The starting design was a 78-residue helical minibinder, and its target was the ATP-binding component of a bacterial ABC transporter for leucine, isoleucine and valine.

Target sequence: MATLLEISGLTSHYGRIQAVKGIDVTVQEGELVALVGANGAGKTTLLRCISGVQPVTSGSVKFAGEDITRMSPEGRVALGISQSPEGRQVFGPMSVEDNLRLGAYRRSGAAAIKADMDRIYEMFPILHKKRDLPAGTLSGGQQQMLAIGRALMARPRVLLLDEPSMGLAPLLVAEIFRTIVTLKEAGTTIFLVEQNANAALAIADRGYVLETGSVVLTDQGQALLANEKVKEAYLGL

Starting design: MSSKEDARLWIEEVAFQFEKLLKYLADRRSKERVRKIFRKSVEFFAEKLNDPKLRKEFEERMDKEFKAFYEKYEKEKQ

Predicted starting complex, target first:
């Protein structure tokens, strides 16, 4: 059994506007899949349909073979879908450590939770150094690391990343993408939504190119990087 | 798509994060301490909304969420 997330013929609307126009996407266990496209192409709408915040008009979302199309967001979290949302969404007044621990809010077992927190601190040593500080004092890149770490504390079966590099300086962008590679190599299943097509496709196993609510290309990540249409439209080449 | 529709969906996403926050804090802190953390966190997120009407809508929504959570929580604890 390889397919973990399967989206079939998915449509969704904002009032009368069809934002997602019949999308087919799959993510296999252990796979890093990138969805790339310009702002407004439907990337965030698709993630909201997967997380359950945005209603699906037609089509389906299946997770580990189960149809979850109408399932509540809390139910999807219980199944192992975890998201690091756009804009970091850390709780600034709470400490870094409390933000991480919050990610495990559905879990019991203090020893296992501590062990996982220690693994997050090994991955992101700066979070350990600043663990007692209010999360709002972190740089944007450090807040992004915290948001990813918090999502990992849920022990997800799939990690949804919503434009994690947005608004970061180039060195921090590189660091975030190195982190994503580390997670993938550790066996994490990742669905990565990014406007930064070059960086996302460079690390992805497979990619989807989204335009105006539709998938217009799909291939292995490296094949998309070499694709002349992708180079001209999305890579600045 | 309208920026107001996108902002309202963002508000739904953030409200879901605040449900998680309340579930985490309620067994760990007094209600008064949770209220203080909750209100400061709402202010922190509200700064990301440029429209004053959306900020007010967000703040009013979150106040209702806090009250609704604790009405249920306290009833269940009796």

The binder's first helix ran from the target's Y14 and R48, past V77, to D98 and Y105, making hydrophobic contacts and salt bridges along the way. Its second helix lay against a target loop spanning Q89 to M94. All structures and binding effects here were computed, and none is an experimental finding.

The first step made two substitutions in helix 1, W10→N and E13→W. W10 had only grazed the target's R48 and Q89, while E13 lay against V53 and formed a salt bridge with R48. The pair was predicted to weaken binding greatly and was dropped. N10 hydrogen-bonded to R48, and W13 reached the target's S51, V53, Q83 and P85. These contacts probably could not replace the charge pairing, though losing W10 may also have mattered.

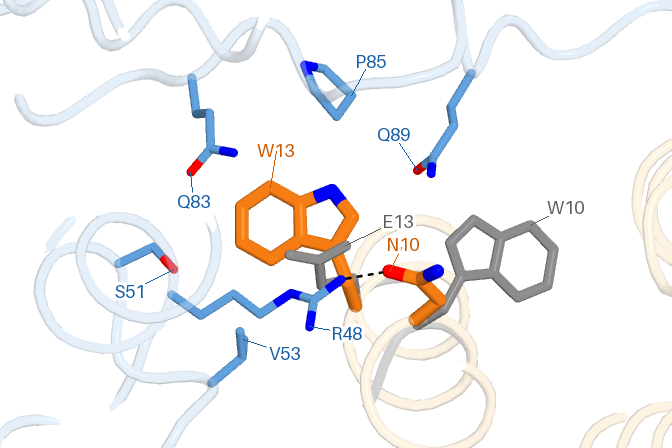
E13→W and W10→N near the target's R48, V53 and Q89, with old side chains in gray, new ones in orange and target residues in blue. These views use one predicted model apiece and draw its polar contacts as dashes; the discussion ignores those that don't recur across predictions.

Next came R29→E, in a binder loop, and F44→I, in helix 2. R29 had paired with the target's D98, and F44 had rested on its G92 and G136. The result was a predicted loss, so neither stayed. E29 found no lasting partner, and I44 touched only P93. An acid cannot pair with D98, and isoleucine may be too short to cover the glycine backbone as a flat ring does.

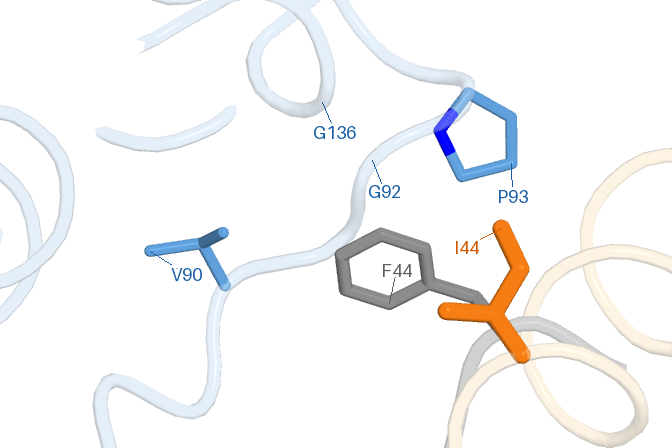
F44→I beside the target's G92, P93 and G136.

E12→H and Q17→N altered two helix 1 residues with only faint contacts, E12 to the target's V53 and Q17 to its Q89, F91 and R150. Predicted binding weakened sharply, and the starting design stood. H12 settled against V53 and N17 hydrogen-bonded to Q89, but the binder's Y24 and K48 lost their hydrogen bonds to the target. A shift across the interface may have outweighed the local additions.

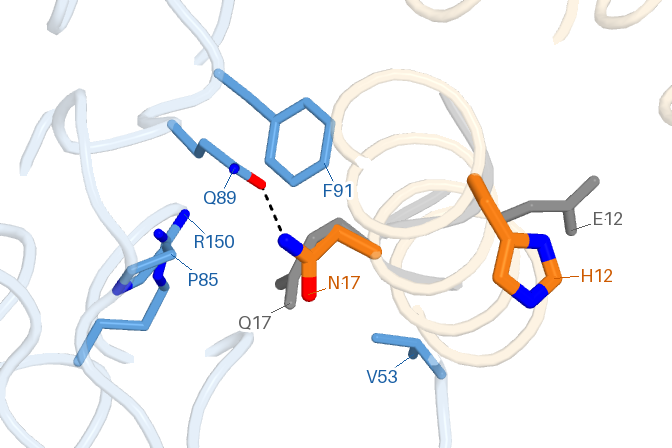
Q17→N and E12→H with the target's V53, Q89, F91 and R150.

W10→E and E12→F revisited two binder positions at the fringe of the target's R48, Q89 and V53. This was a large predicted loss and was discarded. The variant could not be placed on the target with confidence, leaving no contacts to explain why.

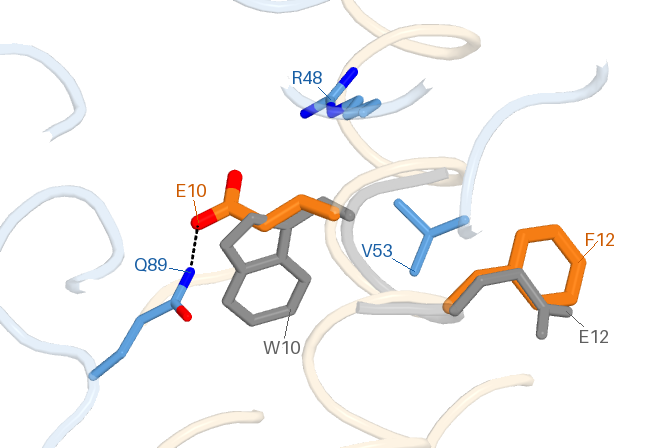
W10→E and E12→F shown with the target's R48, V53 and Q89.

The following step combined S2→K, near the binder's N-terminus, with S41→N in helix 2. S2 had no persistent partner, and S41 touched the target's P93. Together they were predicted to strengthen binding, and the variant became the best design so far. K2 hydrogen-bonded to the target's N39, while N41 reached F91 as well as P93. The binder's E13 also gained a hydrogen bond to Q89, although F44 slipped off G136. Both longer side chains plausibly bridged gaps that serine left open, but their shares could not be separated.

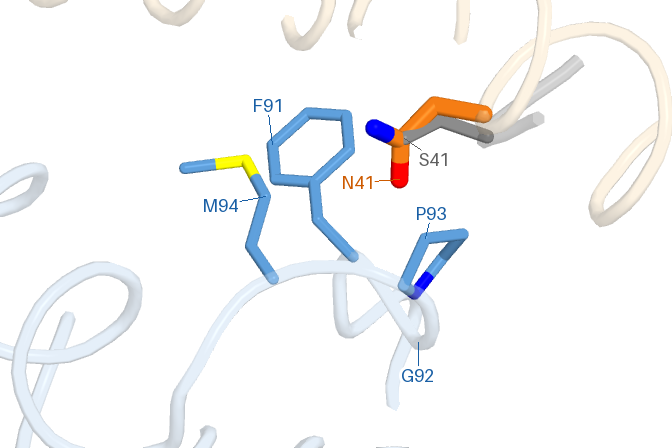
S41→N beside the target's F91, G92, P93 and M94.

On that new background, F18→M and Y24→I replaced two aromatics in helix 1. F18 had leaned on the target's F91, while Y24 lay among M94, R101 and L102 and hydrogen-bonded to D98. The pair was predicted to be very harmful and was set aside. M18 still met F91, but I24 touched only L102 and Y105, and the binder's D6 lost its salt bridge to R48. Isoleucine lacks tyrosine's reach and hydroxyl, which probably contributed.

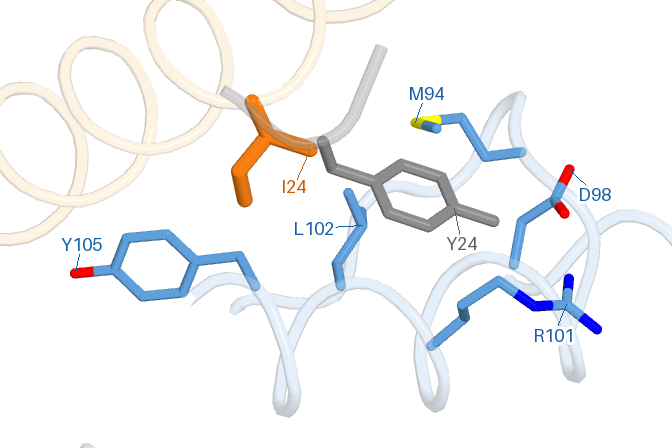
Y24→I among the target's M94, D98, R101, L102 and Y105.

R28→K and F44→R came next. The binder's R28 had sat near a like charge, the target's R101, and F44 now covered G92 and P93. A large predicted loss ruled the pair out. K28 made no stable contact, and R44 merely brushed P93. Any relief from repulsion was apparently outweighed, perhaps because flexible, charged arginine covered this loop poorly.

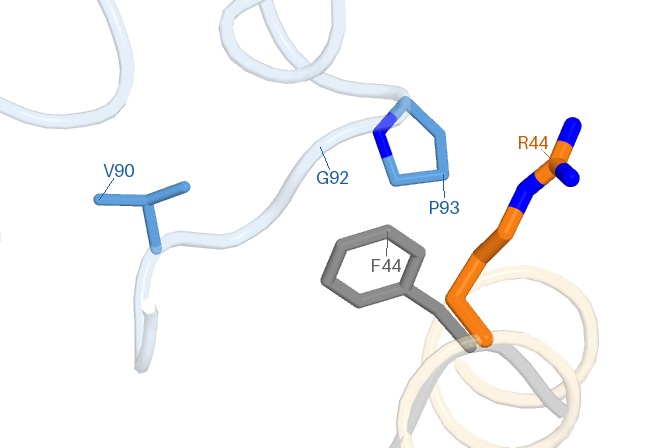
F44→R next to the target's V90, G92 and P93.

Another step paired L9→G with F44→W. In helix 1, L9 had contacted the target's Y14, R48 and Q54; in helix 2, F44 still lay over G92 and P93. The outcome was a predicted gain, making this the best design so far. G9 kept only a trace of contact with R48. W44 covered G92, P93 and G136 and hydrogen-bonded to the backbone of V90, while the binder's V14 reached Q89 and N41 reached M94. Tryptophan's broad ring and NH donor offer the likeliest explanation, although neither substitution was tried alone.

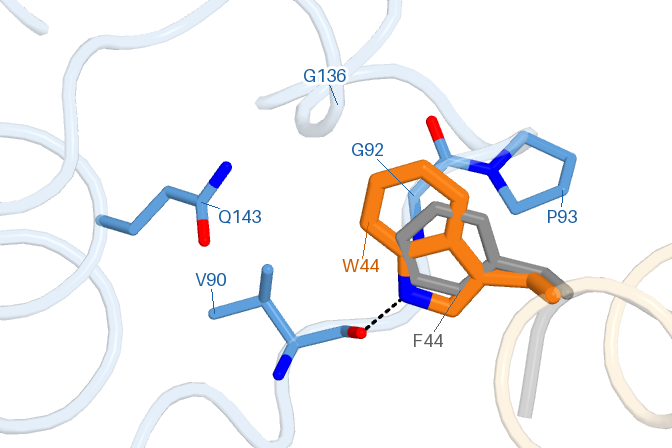
F44→W with the target's V90, G92, P93 and G136.

With both carried forward, the next substitutions were F18→L and K20→P, at helix 1 residues touching the target's F91 and Y105, respectively. They were predicted to weaken binding and were not kept. Each new residue retained its partner, but the binder's K23 left Y105 and F45 left V90. Proline may have distorted the helix, and leucine gave up a ring-to-ring contact.

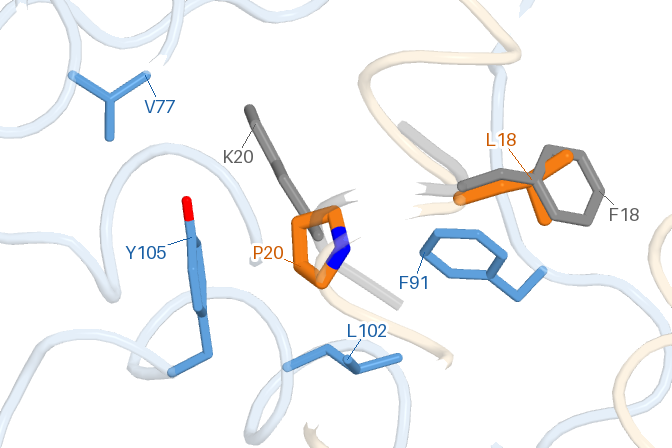
K20→P and F18→L near the target's F91 and Y105.

K20→Y and K40→L exchanged two binder lysines that lay against the target's Y105 and P93, respectively. This was predicted to be harmful, so the lysines stayed. Y20 touched V77 as well as Y105, L40 kept P93, and the binder's N41 lost M94. The contacts give little explanation, though lysine can offer a hydrocarbon surface while keeping its charged tip in water.

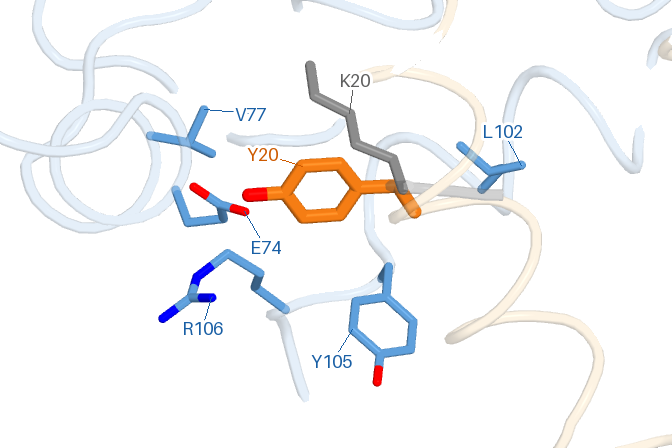
K20→Y with the target's E74, V77 and Y105.

R29→F and K72→A involved a loop residue that by now had drifted from the target's D98 and a helix 3 residue with no regular target contact. The pair was predicted to be harmless but no improvement, and it was not adopted. Neither replacement engaged the target, which probably explains the tolerance.

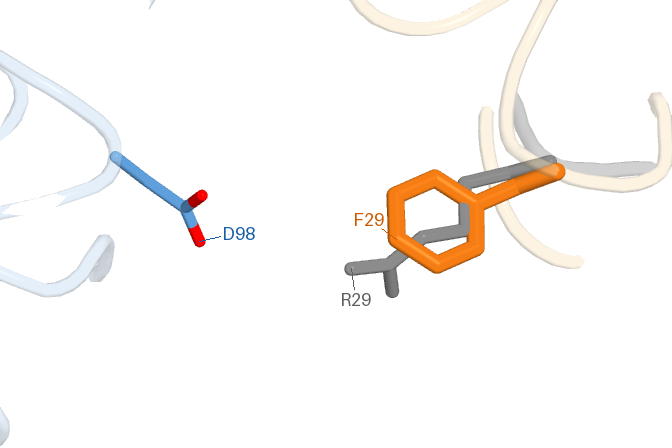
R29→F shown with the target's D98.

F18→Y and N41→E both faced the target's loop, where F18 met F91 and N41 touched F91, P93 and M94. The step brought a predicted loss and was rejected. Both replacements kept those partners, and E41 added hydrogen bonds to the backbone of G92 and M94. However, the binder's E13 and V14 lost Q89, and I37 lost M94. Partly burying a charge or a hydroxyl may have cost more than the new bonds returned.

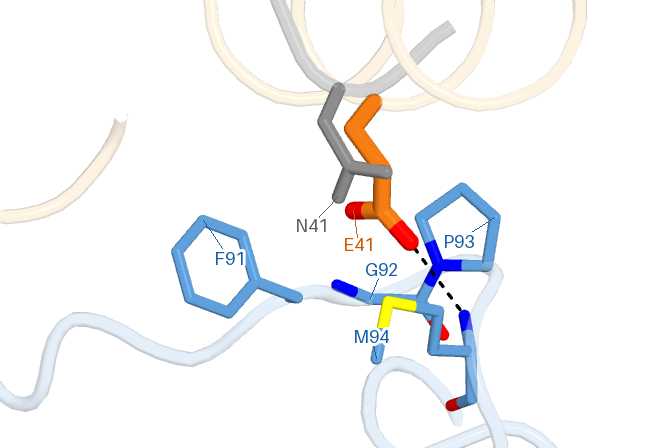
N41→E against the target's F91, G92, P93 and M94.

Back in helix 1, E12→A and Y24→R replaced a residue that skimmed the target's V53 and one that bonded to D98 while resting on R101 and L102. Predicted binding fell steeply, and both were abandoned. No reliable bound arrangement emerged, so any reason is tentative. Arginine might pair with D98, but it would also bring positive charge toward R101 and remove the ring.

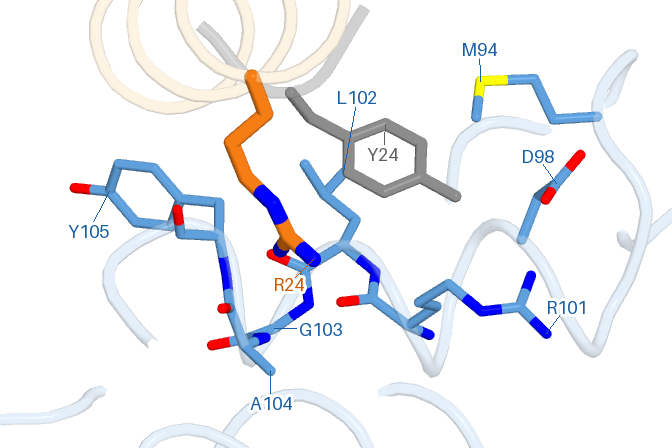
Y24→R laid onto the earlier design's pose, near the target's D98, R101 and L102.

Q17→F was then tried with F18→L. The binder's Q17 had lightly touched the target's P85, Q89, F91 and R150, and F18 lay against F91. The combination was predicted to weaken binding and went no further. F17 contacted Q89 and F91, and L18 kept F91, but the binder's F45 lost V90, as it had in the other variant with L18. A ring at 17 seemingly did not make up for removing the one at 18.

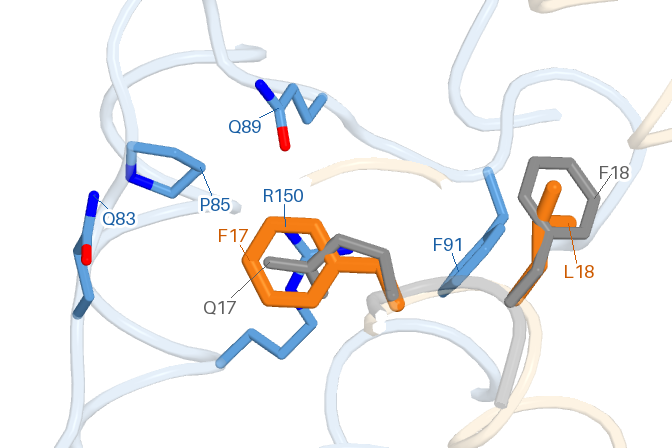
Q17→F and F18→L near the target's Q89, F91 and R150.

W10→Q and N41→F changed the binder's light contact with the target's R48 and Q89 and its closer one with F91, P93 and M94. The predicted loss was large, and the best design so far stood. Q10 only grazed R48, and F41 kept all of asparagine's partners, but the binder's E13 and V14 lost Q89 and L21 lost M94. The bulky ring may have displaced its neighbors, or W10 may have supported the binder's own fold.

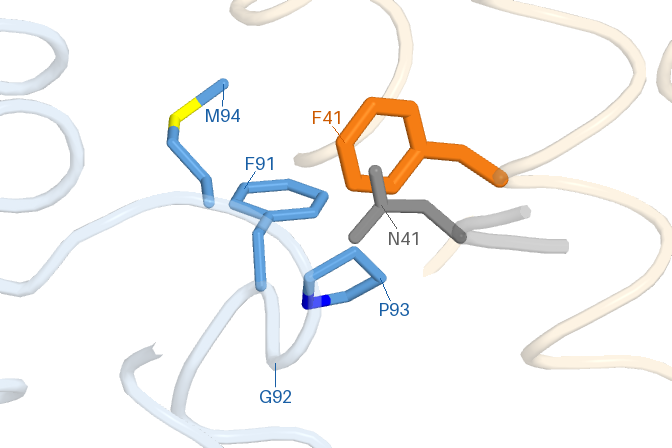
N41→F beside the target's F91, P93 and M94.

The overall best design carried S2→K, L9→G, S41→N and F44→W. It was predicted to bind far more strongly than the starting design, with a confidently modelled interface in which its K2 now formed a salt bridge with the target's E86.

Final design: MKSKEDARGWIEEVAFQFEKLLKYLADRRSKERVRKIFRKNVEWFAEKLNDPKLRKEFEERMDKEFKAFYEKYEKEKQ

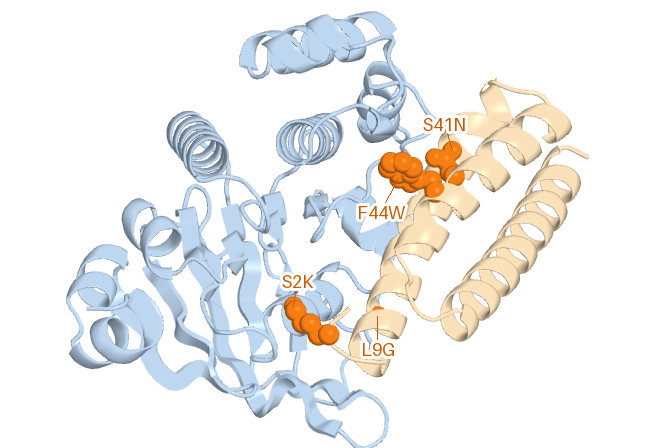
The final complex, with the target in pale blue, the binder in pale orange and the side chains that differ from the start as orange spheres.

For this target, the predictions favor a binder that covers the Q89 to M94 loop with aromatics at binder positions 18, 44 and 45. At 44, a broad ring able to hydrogen-bond to the backbone looks best, and at neighboring 41, a modest, neutral asparagine. Along helix 1, the favored pattern is acids at 6 and 13 for the target's R48, phenylalanine at 16 over V77, leucine at 21 against F91 and M94, and tyrosine at 24 for D98 and L102. Lysines at 2, 20 and 23 complete it, meeting the target's E86, Y105 and E74.

Because substitutions came in pairs, the cautions are also inferences. The predictions argue against isoleucine or arginine at binder positions 24 and 44, an acid or a bulky ring at 41, and replacing F18, Q17 or K20. They also favor keeping W10 and E12: although both made little contact with the target, every variant that changed either suffered a large predicted loss.